The target is a DUF86 domain-containing protein from an unclassified Micromonospora.

Target sequence (possibly one domain of the protein): MRRCWQRACACLTRLALQQGLRTYWEQVDASVLSRCPTRHQLLALPVYADVSTARLARTAWHGLSRAMHHHVYELAPTHAELRAWHRDVAALLDELKHRVGSASSS

Starting minibinder, the first reference: SNDGVGDQIEEMEELAAAAPAEGPAGARETLQSLELVVNIMLKSPKISPESKKRLRKLLKKIQKMLQ

Folding the sequences together gives this model.
Amino acid sequence: MRRCWQRACACLTRLALQQGLRTYWEQVDASVLSRCPTRHQLLALPVYADVSTARLARTAWHGLSRAMHHHVYELAPTHAELRAWHRDVAALLDELKHRVGSASSS
Amino acid sequence: SNDGVGDQIEEMEELAAAAPAEGPAGARETLQSLELVVNIMLKSPKISPESKKRLRKLLKKIQKMLQ
């Protein structure tokens, strides 16, 4: 019973990451990347942001994807895992916003 | 001295090499997506001349596979 909401939270956090990437690509004139699978988008991220930010995104994406695709194992991610991934995604998206806000676009 | 994208280029090379195993439609989708990524990366001023050369070589390989 409790497990359904944990998977839903992981799904929503994963969607937030994808939407944040879409917004970022639009802001740096690379919106075509939003049409690519997220894994492929993450390959370009070190070039457009930095290695540290890209690694955070890659780690969060991997954990959230495992949590959602683990249908053989019924147990949902723990509350601690969910909080950590949510925090990591929030920090990542803040960093992407900061980079755009500090640098002039174009 | 380096731009830190060597691992990404290597991963894209591996994904392109593995694309035919996905079947014709899957291979096309993967290769078209990688082509977009490589083209976008090539536009960045942060890419070293050496990495640009690797990316252009990869791009030509992808385009040939898409023919």

Every structure and effect described here comes from computational prediction rather than measurement.

The first candidate carries M12→F in the binder's first helix, where the methionine rests against the target's L43. Predicted affinity is far lower, and the swap is dropped. The calculation finds no reliable placement for this binder, so there are no new contacts to interpret. A rigid ring may not fit a space that the flexible methionine can adapt to.

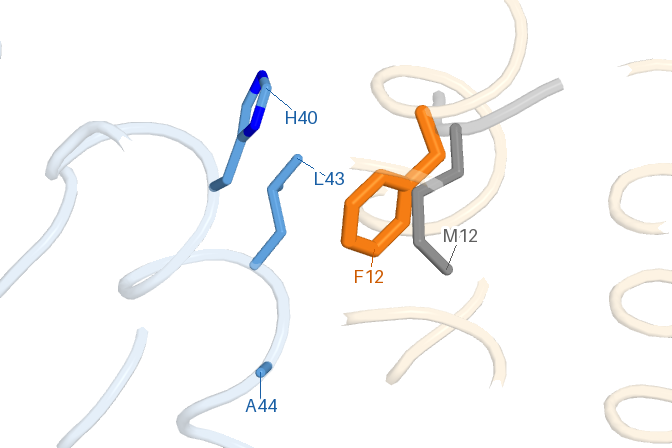
M12→F beside target H40, L43 and A44, with the old side chain in gray, the new one in orange and target residues in blue. These views use one predicted model apiece and draw its polar contacts as dashes; the text follows the consensus of the predictions, so the two can differ.

S33→I changes a serine in the second helix that touches target C36 and H40 and hydrogen-bonds to the histidine. The result is a large predicted loss, leaving the starting design as the reference. No dependable complex emerges. Isoleucine removes the hydroxyl and adds a branch right next to the backbone, a shape that may be awkward so close to the target.

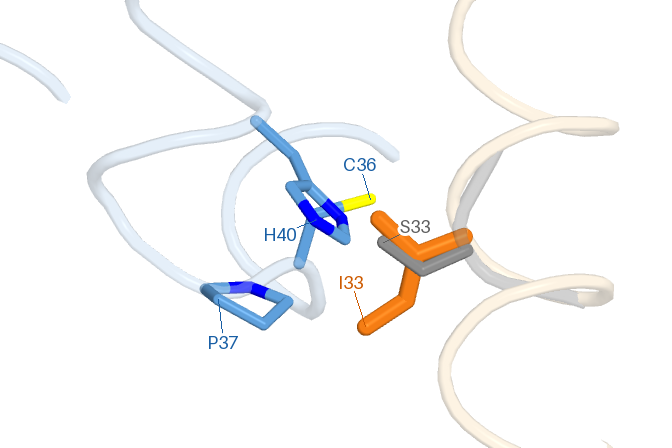
S33→I laid onto the reference pose, with target C36, P37 and H40.

In the loop after the second helix, S44→L replaces a serine that only grazes target V47 and Y48. The calculation strongly disfavors the swap, and it is not kept. With the binder's position uncertain, contacts cannot explain why. One possibility is that the loop needs a small or polar residue to hold its shape.

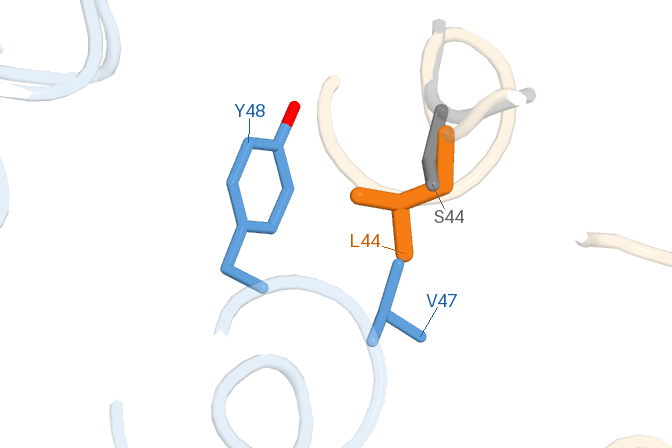
S44→L superimposed on the reference pose, near target V47 and Y48.

V5→T puts a hydroxyl in place of a methyl group near the binder's N-terminus, where the valine lightly brushes target V47. Predicted affinity is essentially unchanged, and the reference stands. Threonine makes the same glancing contact, which suggests that so marginal an interaction tolerates a more polar residue of similar shape.

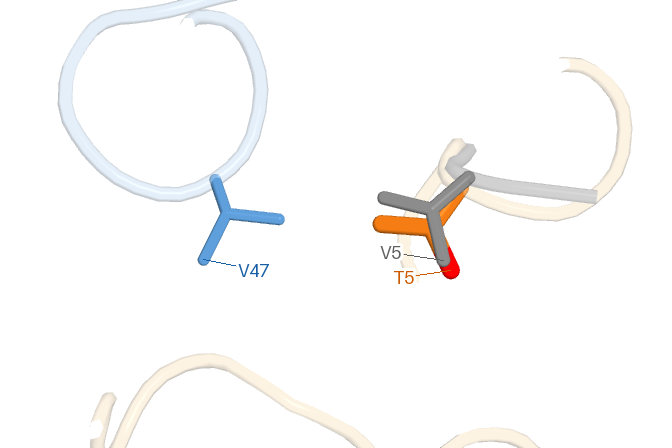
V5→T next to target V47.

The next candidate has L36→F, at a second-helix leucine lying against target V32 and C36. This swap is predicted to impair binding, so leucine stays. The phenylalanine touches the same two residues. Elsewhere, binder Q8 reaches target R58 and binder S44 settles against target V47, but the backbone of binder I40 loses its hydrogen bond to target Y48. The ring seems to shift the interface without finding a new partner of its own.

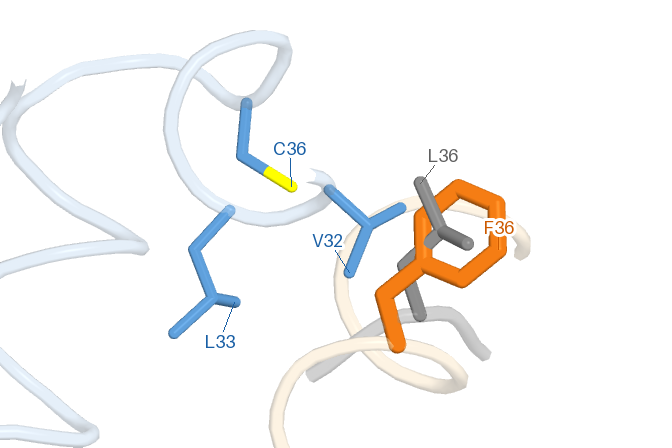
L36→F with target V32, L33 and C36.

Farther along the second helix, M41→F replaces a methionine in contact with target A44 and V47. Predicted affinity is higher, and this candidate becomes the reference. F41 keeps both partners and adds target L43 and P46, so the likely benefit is fuller coverage of a nonpolar patch by a broad ring.

Other contacts move too. Binder V5, L15 and L36 now meet target P46, R39 and L33, respectively. Binder S33 gives up its hydrogen bond to target H40, while binder L36 and I40 part from target C36 and V32.

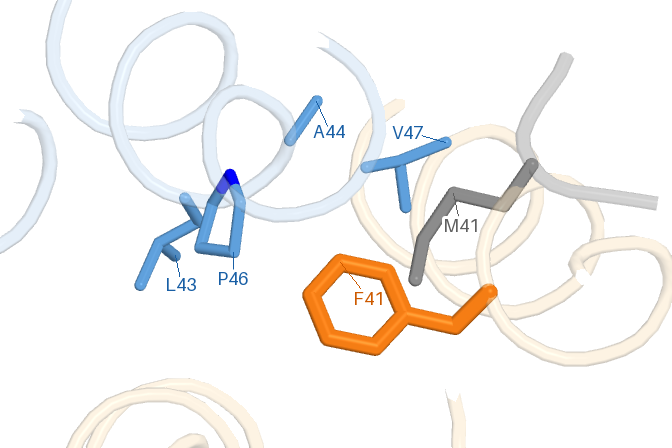
M41→F among target L43, A44, P46 and V47.

With F41 in place, S33→W puts the largest side chain where serine touches target C36 and H40. The calculation rates it about level with the reference, and it is not adopted. The tryptophan spreads across target R35, C36, P37 and H40. Target H40 gains contacts with binder L15 and T30 but loses binder L34, and binder L36 leaves target L33, so the changes may cancel. Since tryptophan fits, the trouble with isoleucine was probably its branching rather than its bulk.

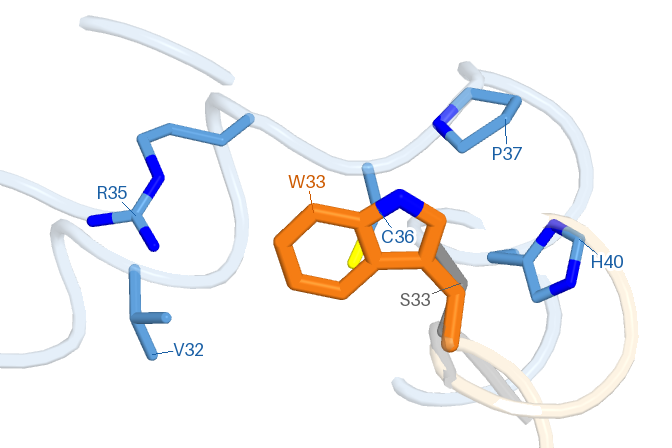
S33→W with target V32, R35, C36, P37 and H40.

D7→S removes a negative charge from the first helix, where the aspartate forms a salt bridge with target R55. There is no appreciable predicted change, and D7 is retained. The serine hydrogen-bonds to target R58 instead. Either the new bond compensates or the salt bridge contributes little, as is common for charge pairs exposed to water.

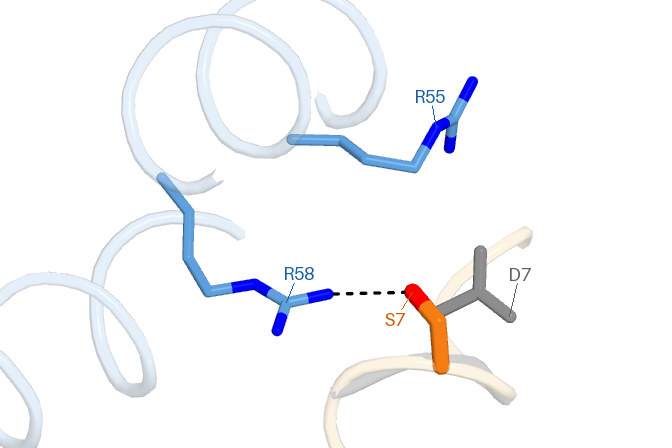
D7→S near target R55 and R58.

One helical turn along, E11→W replaces a glutamate that lies against target R39 and L43 and forms salt bridges with R39 and R58. Predicted binding holds about steady, so the reference is unchanged. The tryptophan contacts target R39, L42, L43 and R58. Binder Q8 also gains hydrogen bonds to the backbone of target L42 and L43, and binder E22 pairs with target R39. These additions appear to offset the lost salt bridges and no more.

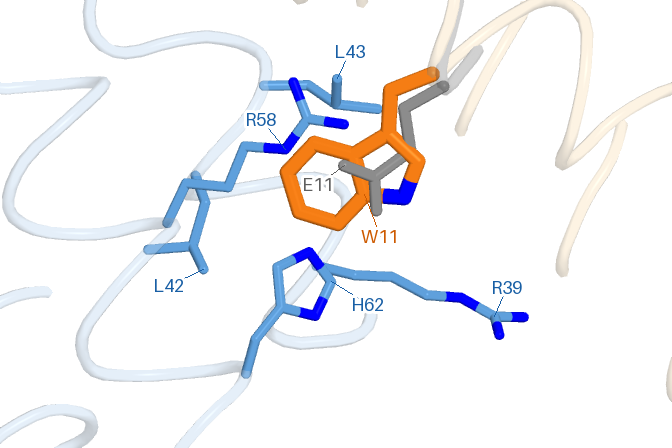
E11→W with target R39, L42, L43, R58 and H62.

V37→Q alters the middle of the second helix, where valine sits against target H40, L43 and A44. Predicted affinity falls sharply, and the candidate is discarded. Its bound arrangement is too uncertain to interpret. A plausible cause is that a longer, polar side chain is forced into a snug, largely nonpolar site without suitable partners for its amide.

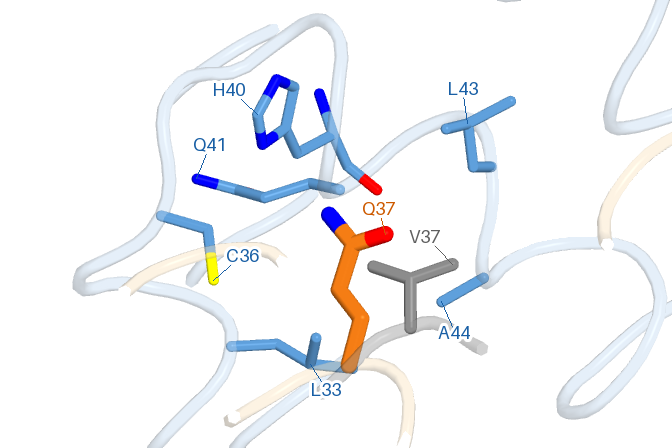
V37→Q with target L33, C36, H40, Q41, L43 and A44.

L36→W returns to the second-helix leucine, which in the current reference touches target V32 and L33. The swap is disfavored by the calculation and is left out. Tryptophan keeps V32 but contacts target C36 in place of L33. Both aromatic residues tried here bring a predicted loss, suggesting that this part of the target is better matched by a smaller aliphatic side chain.

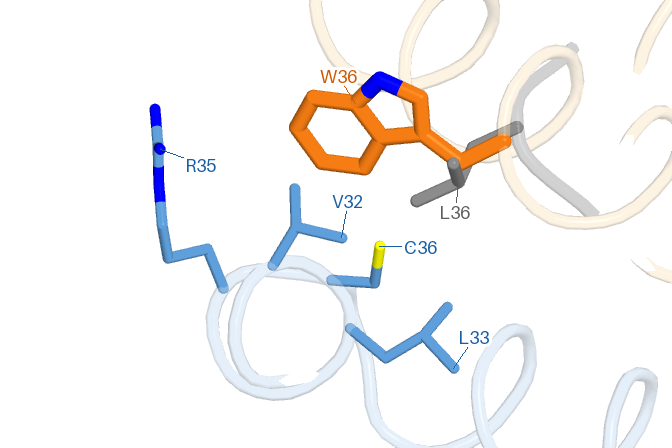
L36→W beside target V32, L33, R35 and C36.

In the first helix, Q8→F replaces a glutamine that contacts target L43, P46 and R58. The outcome is a predicted gain, and the reference now carries both F8 and F41. The ring keeps the glutamine's partners and extends to target A54 and R55. Binder V5 also reaches target V51, and binder D7 adds a salt bridge with target R58. Phenylalanine probably suits the site because leucine, proline, alanine and the hydrocarbon stems of the arginines together offer a largely nonpolar surface.

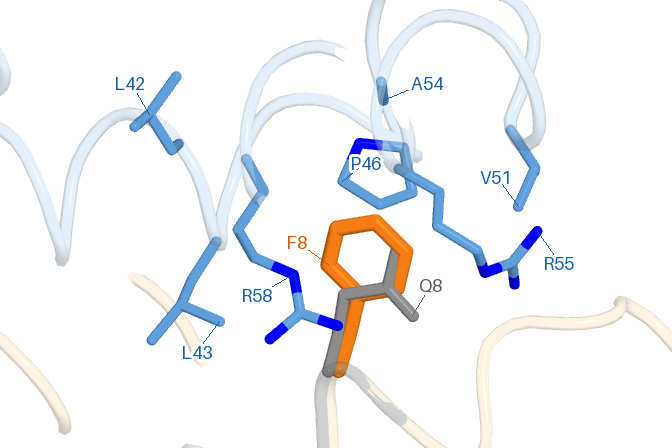
Q8→F among target L42, L43, P46, V51, A54, R55 and R58.

P20→E changes a first-helix proline that has no lasting contact with the target. The calculation shows no real preference, and proline remains. The glutamate likewise finds no steady partner. A hydrogen bond appears between the backbone of binder T30 and target H40, but it seems to count for little.

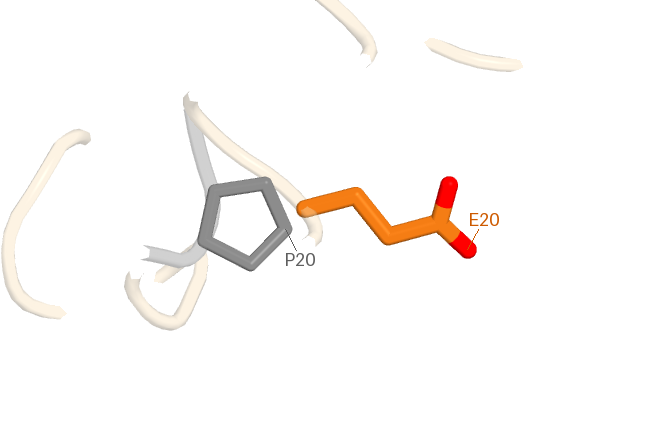
P20→E, with no target residue near enough to be drawn.

L15→E introduces an acid where a first-helix leucine leans on target R39. Predicted affinity stays about the same, and the swap is not carried forward. The glutamate touches target R39 and H40, forming a salt bridge with the first and a hydrogen bond with the second, and binder S33 regains its bond to H40. However, binder E11 loses its own salt bridge with R39, so one acid may simply be taking over from another.

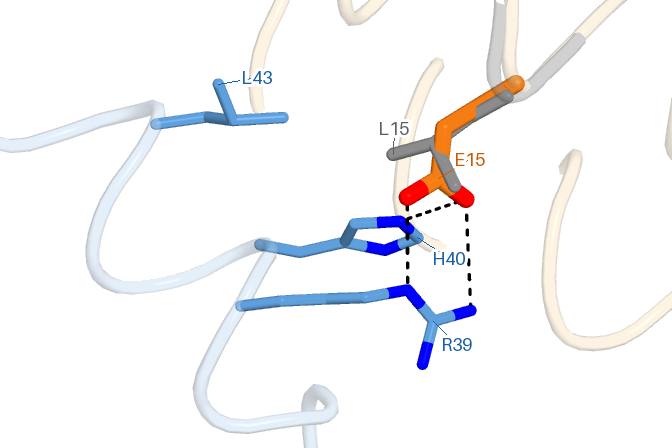
L15→E with target R39, H40 and L43.

S44→I revisits the loop serine, which now rests against target V47. It is predicted to impair binding severely, and serine is kept. The binder is modelled in a different pose, with I44 against target A16 and Q19, away from the original site. Leucine and isoleucine both bring large predicted losses here, supporting the idea that this loop needs a small or polar residue despite its nonpolar neighbor on the target.

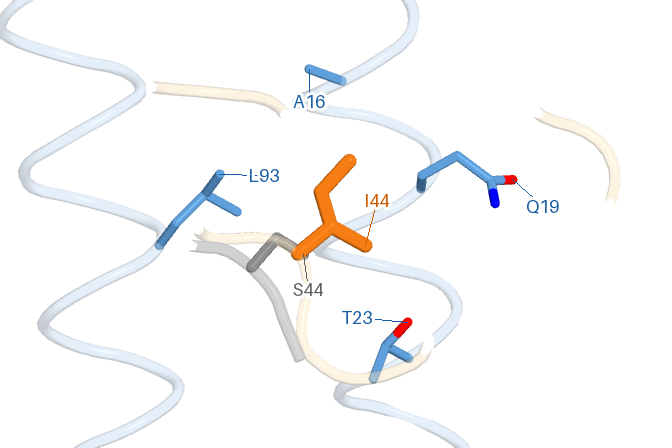
S44→I with the reference binder laid onto the candidate's pose, showing target A16, Q19, T23 and L93.

L15→R places a positive charge at the first-helix leucine that contacts target R39. The predicted effect is neutral, and the reference holds. The arginine still lies against R39, bringing like charges close together, and hydrogen-bonds to target H40. Binder S33 also bonds to H40, and the backbone of binder D7 to target R58. These bonds may balance the repulsion, though tolerance of leucine, glutamate and arginine alike suggests a permissive position at the rim.

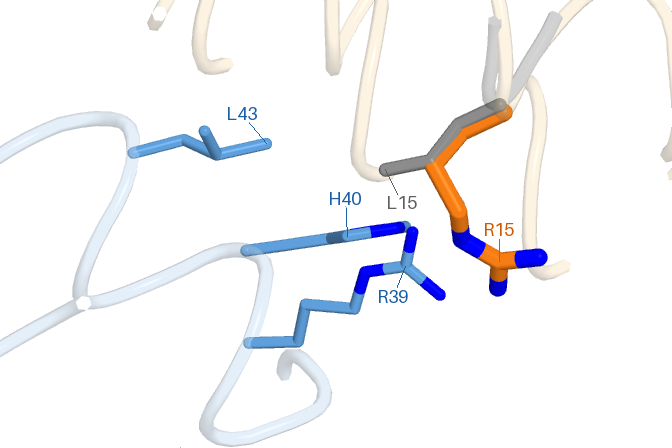
L15→R with target R39, H40 and L43.

The best design overall combines M41→F and Q8→F. Its predicted affinity is far higher than that of the starting design, and its interface is modelled with confidence.

Final sequence: SNDGVGDFIEEMEELAAAAPAEGPAGARETLQSLELVVNIFLKSPKISPESKKRLRKLLKKIQKMLQ

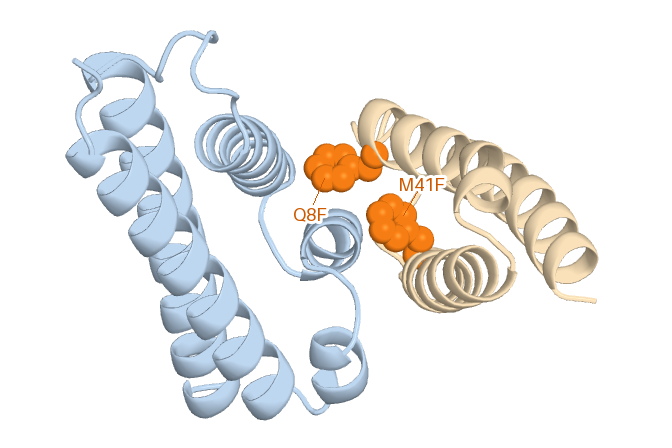
The final complex, with the target in pale blue, the binder in pale orange and the changed side chains, F8 and F41, as orange spheres.

The predictions favor a binder that covers the target's nonpolar stretch of L43, A44, P46 and V47 with two helices. Phenylalanine at binder positions 41 and 8 each brings a predicted gain, the first spanning that stretch and the second reaching from it to target A54, R55 and R58. Around them, the calculation prefers the original nonpolar residues to the replacements tried: flexible M12 on target L43, compact V37 against target H40, L43 and A44, and aliphatic L36 on target V32 and L33. Binder I40, never varied, extends this surface to target Y48.

At the edge, binder D7 and E11 pair with the target's arginines R39, R55 and R58, but either acid can be exchanged with little predicted effect. The swaps at binder positions 5, 15 and 20 are similarly neutral, as is tryptophan at 33, so extra contacts alone do not ensure a predicted gain. The predictions argue against aromatic rings at binder positions 12 and 36, a longer polar side chain at 37, β-branched isoleucine at 33, and bulky aliphatic residues in place of the loop serine at 44.